The target is the HpcH/HpaI aldolase/citrate lyase domain-containing protein from Triparma.

Target sequence: MNTPSLVRQPYSTENYQRIMDAGATNVLCPMVSTAEDARAVVAASKFPPLGTRGCAGGPWNEFGTGPDAFAVSKTNDQVTVGVQIETLEGVENAREIASTPGVDWVFLGPVDLAVAMGKIETSEGWRHPEVRSVIANVGRIVRDEGKNVGTLITGPDDLENFDGFNVNVCLGSQLLKLGSDSFLASVKDP

Starting minibinder sequence: PPSLLSLSEDARRRVFRAIARLVADNGITTDDFIVILFVEEDDDGISVLVSVQAPDGHVYVARVRN

A model of the two together, with the target as the first chain:
Amino acid sequence: MNTPSLVRQPYSTENYQRIMDAGATNVLCPMVSTAEDARAVVAASKFPPLGTRGCAGGPWNEFGTGPDAFAVSKTNDQVTVGVQIETLEGVENAREIASTPGVDWVFLGPVDLAVAMGKIETSEGWRHPEVRSVIANVGRIVRDEGKNVGTLITGPDDLENFDGFNVNVCLGSQLLKLGSDSFLASVKDP
Amino acid sequence: PPSLLSLSEDARRRVFRAIARLVADNGITTDDFIVILFVEEDDDGISVLVSVQAPDGHVYVARVRN
Repeated sequence: MNTPSLVRQPYSTENYQRIMDAGATNVLCPMVSTAEDARAVVAASKFPPLGTRGCAGGPWNEFGTGPDAFAVSKTNDQVTVGVQIETLEGVENAREIASTPGVDWVFLGPVDLAVAMGKIETSEGWRHPEVRSVIANVGRIVRDEGKNVGTLITGPDDLENFDGFNVNVCLGSQLLKLGSDSFLASVKDP
Repeated sequence: PPSLLSLSEDARRRVFRAIARLVADNGITTDDFIVILFVEEDDDGISVLVSVQAPDGHVYVARVRN
């Protein structure tokens, strides 16, 4: 996993080229609902033959001066493409999204999914059992296709409910609110 | 693929210490930072890439081996 920057942006070819040329090596595209959406994100993020990203000078290649300034195949290996499934259509198409060549990981966004499922205004909100069940089921599909999968982790129950999720997104406010002892209960020795 | 539950207890504690260190050492003083934990496996075993994104967009990373 290439790590120096992660940029979460809606897809557009112009935005992704600008972000990648500025040095971003990890992207996470929200609202991916089809394999065609996933292919477009990959195409914007990778150089040929994997995509259609243009090759220009910028921070990503030390403005054309570094020892590997035009190492497009090495750059393609370093770019990590993530897509978010958070619509009902995306859930339905989860296997074809996950199996898309060049997609490295899938993020299952519980808040927007809960909105899409009509659960956000329930007492459970985005933690509604049906929303969590969909996340777990899509997560299994993504793992079956050999891709990394992640979701929002807000407490110890999430670690057990989403076992096998190898990407874990945690909000600072949740980590601080729960205190380290409560959040660490599932990872501490009893 | 491996998950946080695949780590030893000691490694999981070291992940949370790494988060705390990245936050403290880089002057992150508000609670609106984001942590992403990438659990990976290579020839040397399981590791976690700890990524802390500050509110200003800077990303700070550390790797914790199992």

All structures and effects on binding described here were computed, and none was measured.

Trial 1 made the binder mutations Glu9→Tyr + Glu40→Tyr, which were predicted to be neutral. Glu9, in the first helix, had sat near the target's like-charged Asp189, whereas Tyr9 packed against the target's Lys188. Position 40, in the first strand, made no lasting contact with either side chain. Relieving a possible repulsion brought no net gain, and the starting design remained the parent.

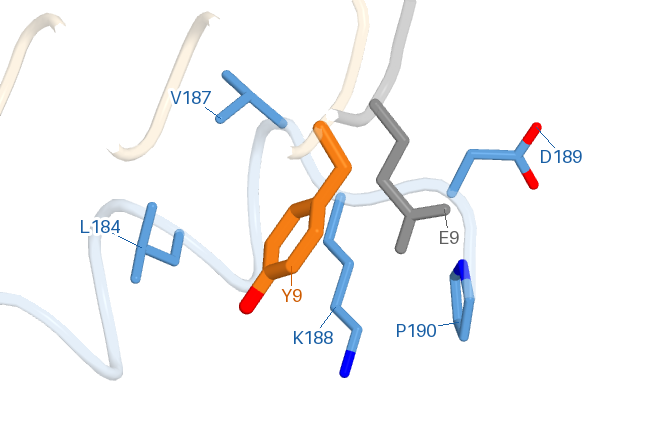
Glu9→Tyr near the target's Lys188 and Asp189, with the old side chain gray, the new one orange and target residues blue. These views use one predicted model apiece and draw its polar contacts as dashes; the description keeps to bonds found in a majority of the models.

In trial 2, Phe33→Leu + Val35→Ala lowered predicted affinity. Both positions kept their backbone hydrogen bonds, to the target's Gly172 and Cys170 respectively. However, Leu33 touched the target's Leu175 in place of Gly172 and Leu176, and Ala35 lost the valine's packing on Leu175. The binder shifted, and its Asp31 lost a backbone hydrogen bond to the target's Ser173. The smaller side chains probably covered this hydrophobic patch less well.

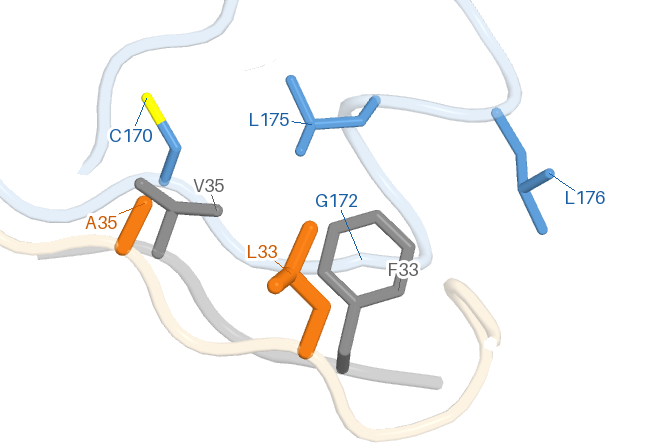
Phe33→Leu + Val35→Ala with the target's Cys170, Gly172, Leu175 and Leu176.

The calculation favored trial 3, Pro2→Val + Val61→Arg. Pro2, in the N-terminal loop, had grazed the target's Asn166, and Val2 also brushed Arg143, Gly164 and Phe165. In the third strand, Arg61 packed on the target's Met1, where valine had met Thr3. The binder's Phe16 and Phe38 gained packing, although some contacts elsewhere were lost. Arginine's reach may suit the target's N-terminal loop, but neither mutation was tested alone. Both entered the parent.

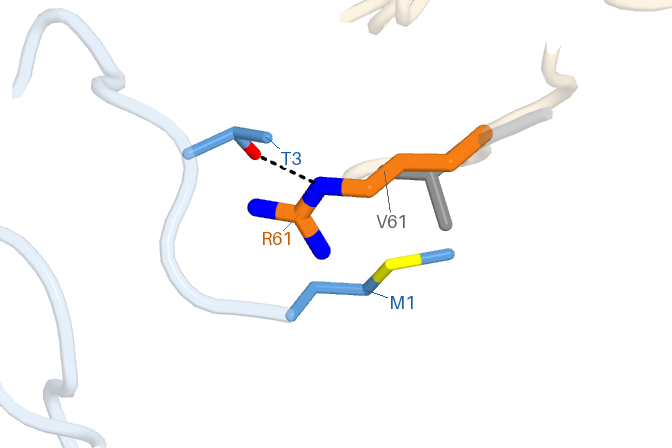
Val61→Arg beside the target's Met1 and Thr3.

Trial 4, Leu49→Val + Arg61→Val, was predicted to be deleterious. Leu49, in the second strand, and Arg61 had both rested on the target's Met1. Val49 had no stable partner, and Val61 met the target's Pro4 instead. The binder's Phe16 also came away from the target's Leu175 and Gly179. Shortening both side chains plausibly weakened the hold on the target's N-terminus.

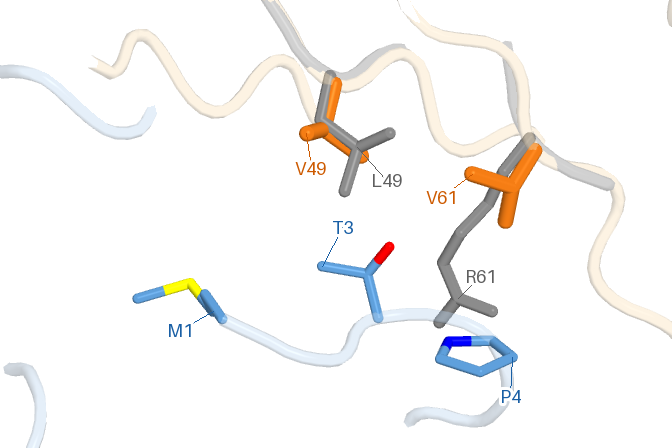
Leu49→Val + Arg61→Val with the target's Met1, Thr3 and Pro4.

Predicted affinity was higher in trial 5, with Ile19→Val + Phe33→Tyr. Val19, in the first helix, packed on the target's Leu175 as isoleucine had. Tyr33 kept the backbone hydrogen bond and packing with the target's Gly172 but gave up Leu176. These conservative changes added no contact that would explain the gain. The pair was carried into the parent.

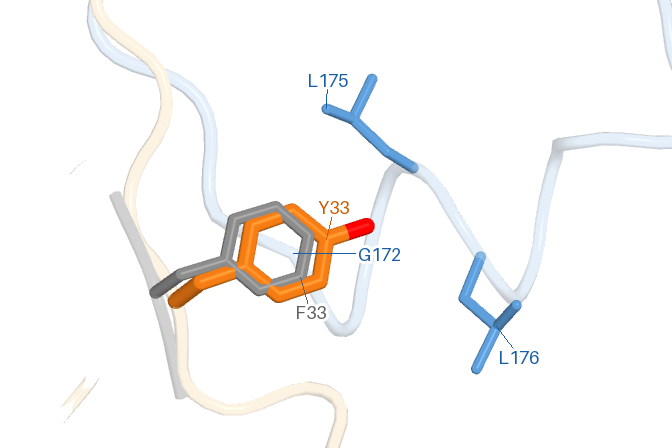
Phe33→Tyr near the target's Gly172, Leu175 and Leu176.

Arg17→Asp + Ala18→Ser, in trial 6, left predicted affinity about the same. Neither helix position engaged the target steadily before or after, which may be why even a charge reversal was tolerated. Elsewhere, the binder's Tyr33 gained a hydrogen bond to the backbone of the target's Gly172, while Asp31 lost its backbone bond to the target's Ser173. The parent was kept.

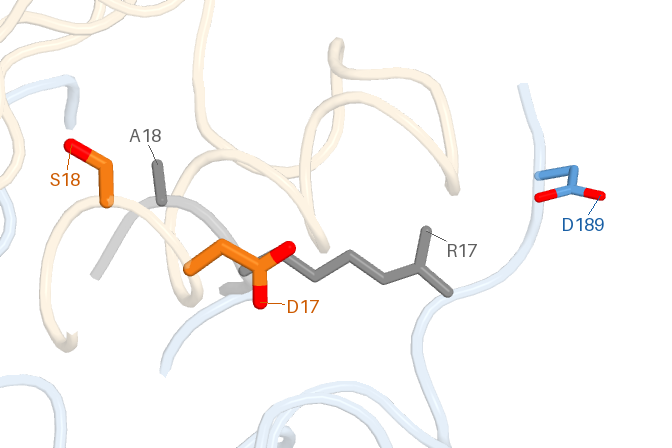
Arg17→Asp + Ala18→Ser, shown with the target's Asp189.

Trial 7 combined Ser3→Gly + Arg17→Asp and was predicted to be neutral. Ser3 had packed on the target's Gly164, whereas Gly3 only skimmed Gly164 and Phe165. Asp17 again found no partner. The serine side chain appeared dispensable, but neither mutation was adopted here.

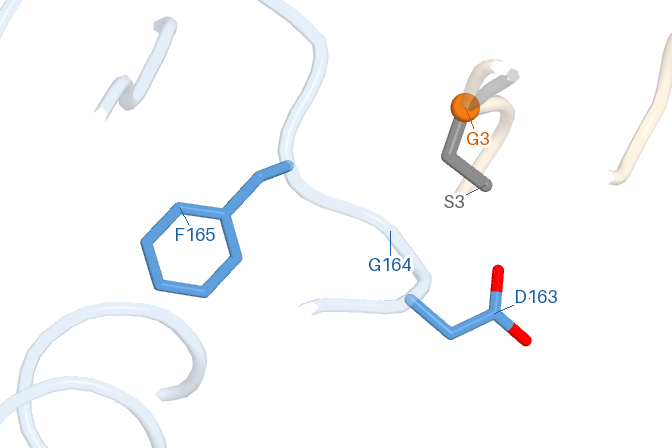
Ser3→Gly beside the target's Asp163, Gly164 and Phe165.

The calculation was indifferent to trial 8, Tyr33→Phe + Leu49→Val. Phe33 kept its contacts with the target's Gly172 and recovered Leu176, while shortening Leu49 reduced its packing on the target's Thr3 to a light touch. Unless the effects cancelled, either aromatic ring served at position 33. The tolerance of Val49 also hinted that losing Arg61 had mattered more in trial 4. The parent stayed unchanged.

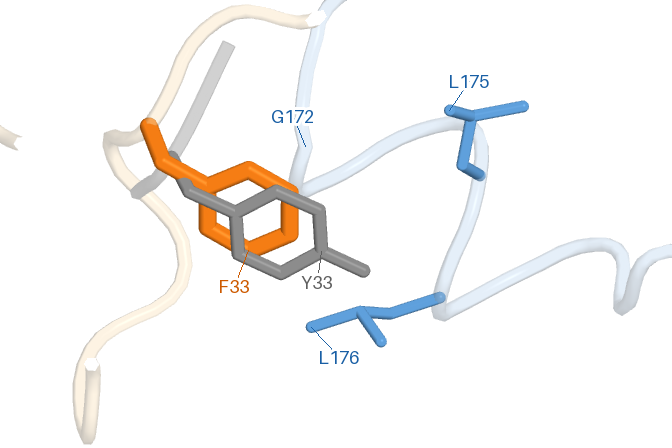
Tyr33→Phe with the target's Gly172, Leu175 and Leu176.

In trial 9, Leu37→Met + Arg61→Leu was disfavored by the calculation. Met37, in the first strand, kept the backbone pairing with the target's Asn168 and packed on Asn168 and Cys170, but lost a further hydrogen bond from its backbone to Asn168. Arg61 had been hydrogen-bonded to the target's Thr3, whereas Leu61 made no steady contact. Leucine's side chain cannot form such a bond, so either polar loss could have contributed.

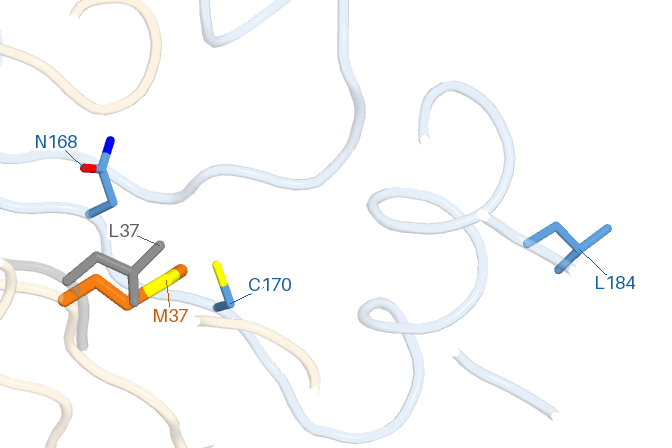
Leu37→Met near the target's Asn168, Cys170 and Leu184.

Trial 10, Pro1→Gln + Ser51→Gln, gave a much lower predicted affinity. Pro1 had lightly touched the target's Arg143 and Gly164, and Gln1 packed on Arg143. Position 51, in the second strand, swapped a glancing contact with the target's Thr3 for one with Asn26. The binder's Ile34 left the target's Leu6, and Leu37 lost a hydrogen bond to the target's Asn168, but other contacts formed. This mixed picture did not account for so large a drop.

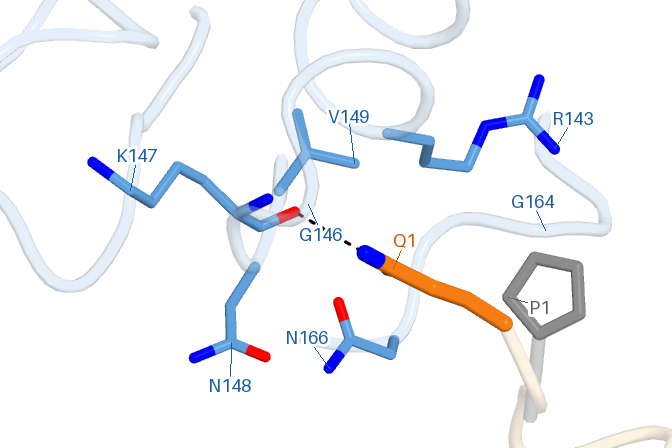
Pro1→Gln with the target's Arg143, Gly164 and Asn166.

Leu37→Lys + Phe38→Asp was predicted to be strongly deleterious in trial 11. In the parent, Leu37 paired with the target's Asn168, and Phe38 lay against the target's Pro4, Asn148 and Val167. The variant could not be placed on the target with confidence, so its contacts were unknown. Charges in the middle of this pairing strand would probably be costly to bury and might also disturb the binder's fold.

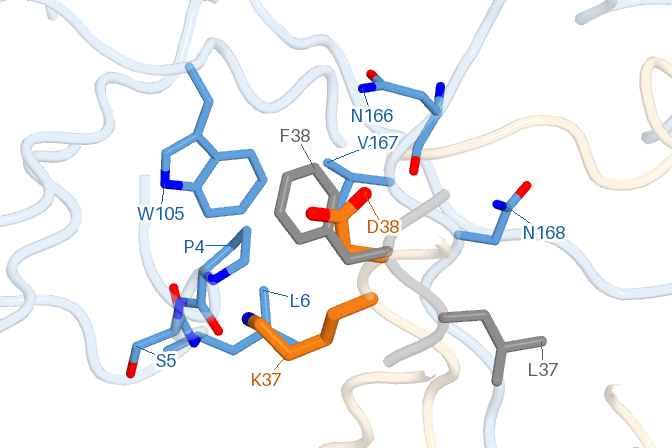
Leu37→Lys + Phe38→Asp laid onto the parent's pose, with the target's Pro4, Trp105, Val167 and Asn168.

Trial 12, Ser3→Gly + Glu40→Asn, was predicted to be beneficial. Gly3 again traded packing on the target's Gly164 for faint contact with Gly164 and Phe165, and Asn40, like the glutamate, had no persistent partner. Since Gly3 had been part of a neutral pair in trial 7, Asn40 may have made the difference, but the contacts did not show how. This variant became the parent.

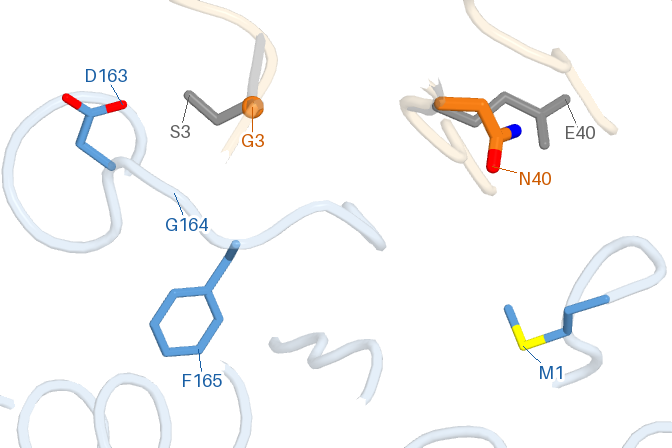
Ser3→Gly + Glu40→Asn with the target's Met1, Asp163, Gly164 and Phe165.

With Phe16→Leu + Tyr33→Gln in trial 13, predicted affinity fell sharply. Phe16 had packed on the target's helical Leu175 and Ser180, whereas Leu16 merely brushed Leu175, Leu178 and Gly179. Gln33 retained the backbone hydrogen bond to the target's Gly172 but not the packing. The binder moved, and its Asp31 separated from the target's Ser173. As in trial 2, a flat ring seemed to suit the surface that glycine leaves open, although the loss of Phe16 may have mattered as much.

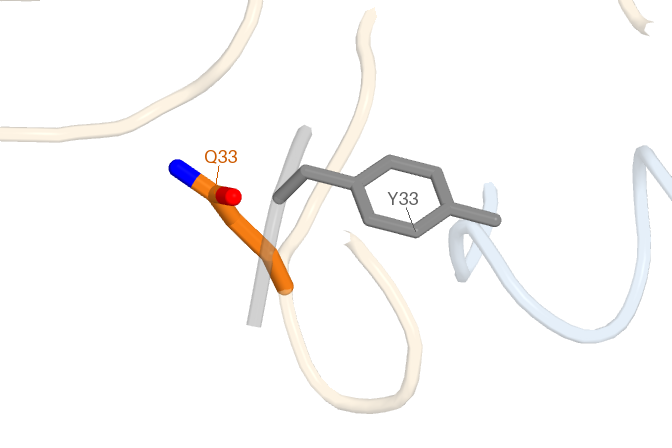
Tyr33→Gln, with the old binder laid onto the new pose and no target residue close enough to be drawn.

The calculation disfavored trial 14, Leu5→His + Leu49→Met. Leu5, in the N-terminal loop, had lain across the target's Leu159, Glu160 and Asp163, and His5 kept only Asp163. Met49 lost the leucine's contact with the target's Thr3. The more polar histidine was probably a poorer partner for Leu159, though both positions gave up packing.

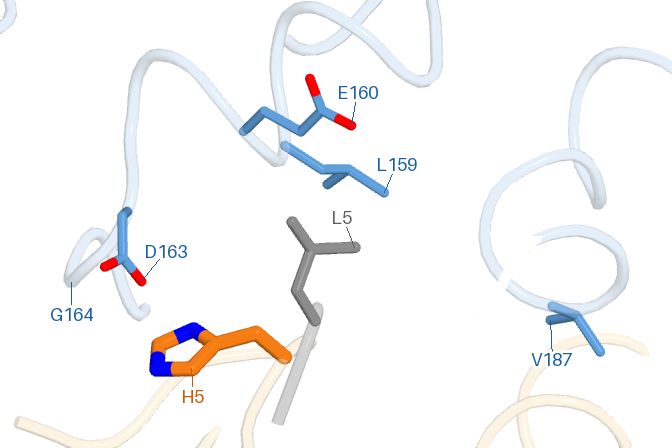
Leu5→His beside the target's Leu159, Glu160 and Asp163.

In trial 15, Val2→Leu + Arg13→Asn was predicted to be highly deleterious. Leu2 grazed the same target residues as valine, and Asn13 just reached the target's Leu184, where arginine had made no steady contact. Farther away, the binder's Ile34, Ile36 and Phe38 lost packing on the target's Leu6, Ser5 and Met1, respectively. Asparagine is a poor helix former and may have unsettled the first helix, but the local contacts offered no explanation.

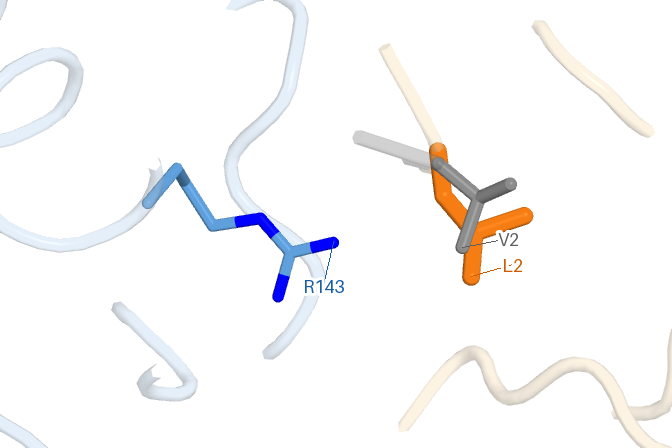
Val2→Leu near the target's Arg143.

Predicted affinity was far lower for trial 16, Arg12→Gln + Arg13→Tyr. Arg12 had packed on the target's Val187 and hydrogen-bonded to its backbone, and the shorter Gln12 did neither. Tyr13 found the target's Phe183, but the binder shifted, loosening its Leu4, Leu5 and Asp31 from the target. Arg12 may have anchored the helix, though the cost could not be separated from that of replacing Arg13.

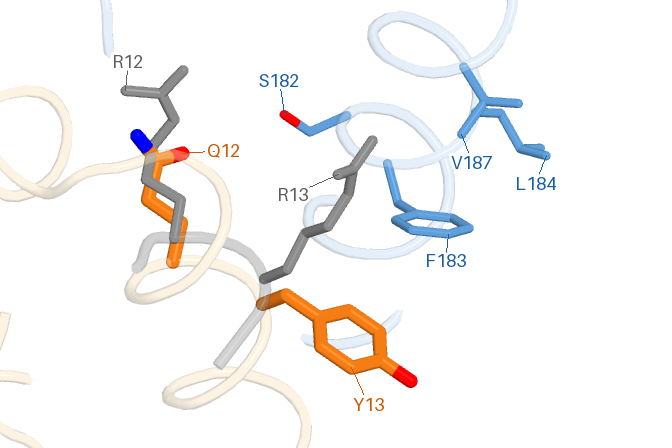
Arg12→Gln + Arg13→Tyr with the target's Phe183, Leu184 and Val187.

Trial 17, Arg12→Met + Ile34→Tyr, was strongly disfavored by the calculation. Met12 packed on the target's Phe183 but lost both interactions with Val187. In the first strand, the bulkier Tyr34 met the target's Leu171, where isoleucine had met Leu6. The binder's Leu5 and Ile36 also lost contacts. The result again fitted a role for arginine's long, hydrogen-bonding side chain, although Tyr34 may have shared responsibility.

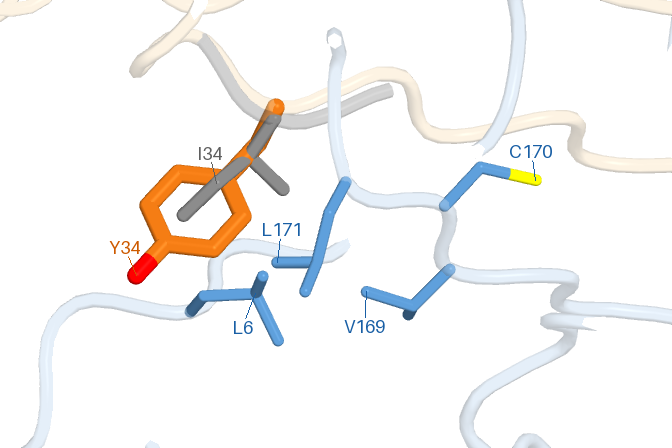
Ile34→Tyr among the target's Leu6, Val169, Cys170 and Leu171.

The best design overall came from trial 12 and carried Pro2→Val + Ser3→Gly + Ile19→Val + Phe33→Tyr + Glu40→Asn + Val61→Arg. Its predicted affinity was far higher than that of the starting design, and its interface was modelled with confidence.

Final sequence: PVGLLSLSEDARRRVFRAVARLVADNGITTDDYIVILFVNEDDDGISVLVSVQAPDGHVYRARVRN

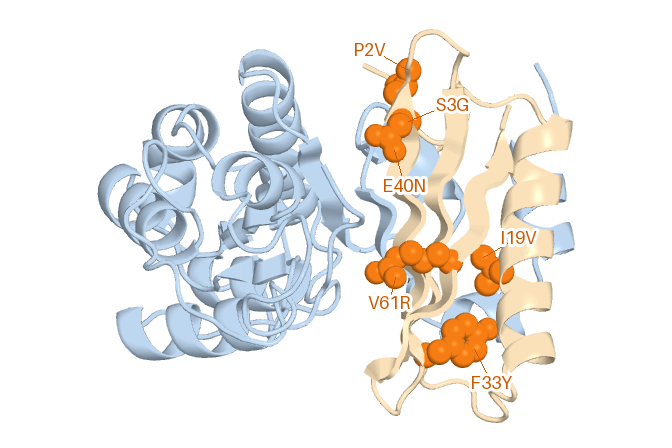
The final complex, with the target pale blue, the binder pale orange and side chains that differ from the start shown as orange spheres.

The predictions favored a binder whose residues 31, 33, 35, 37 and 39 paired backbone to backbone with the target's Ser173, Gly172, Cys170, Asn168 and Asn166. Along this stretch they preferred an aromatic ring at 33 over the target's Gly172, and hydrophobic side chains at 34, 35, 37 and 38, with Phe38 reaching the target's Pro4 and Val167. On the binder's helix, they favored Phe16 against the target's Leu175 and Arg12 at Val187, while the binder's Leu4 and Leu5 covered the target's Leu159. Arg61 was also preferred, although it had no steady contact in the final model. Binder positions 17 and 18 appeared tolerant.

Because mutations came in pairs, these preferences remained inferences. The calculation argued against putting charges at binder positions 37 and 38, shrinking the side chains around the target's Gly172 and Leu175, and replacing Arg12. It also advised caution at binder positions 1, 2, 13 and 51, where contacts were faint or absent but mutations accompanied large predicted losses.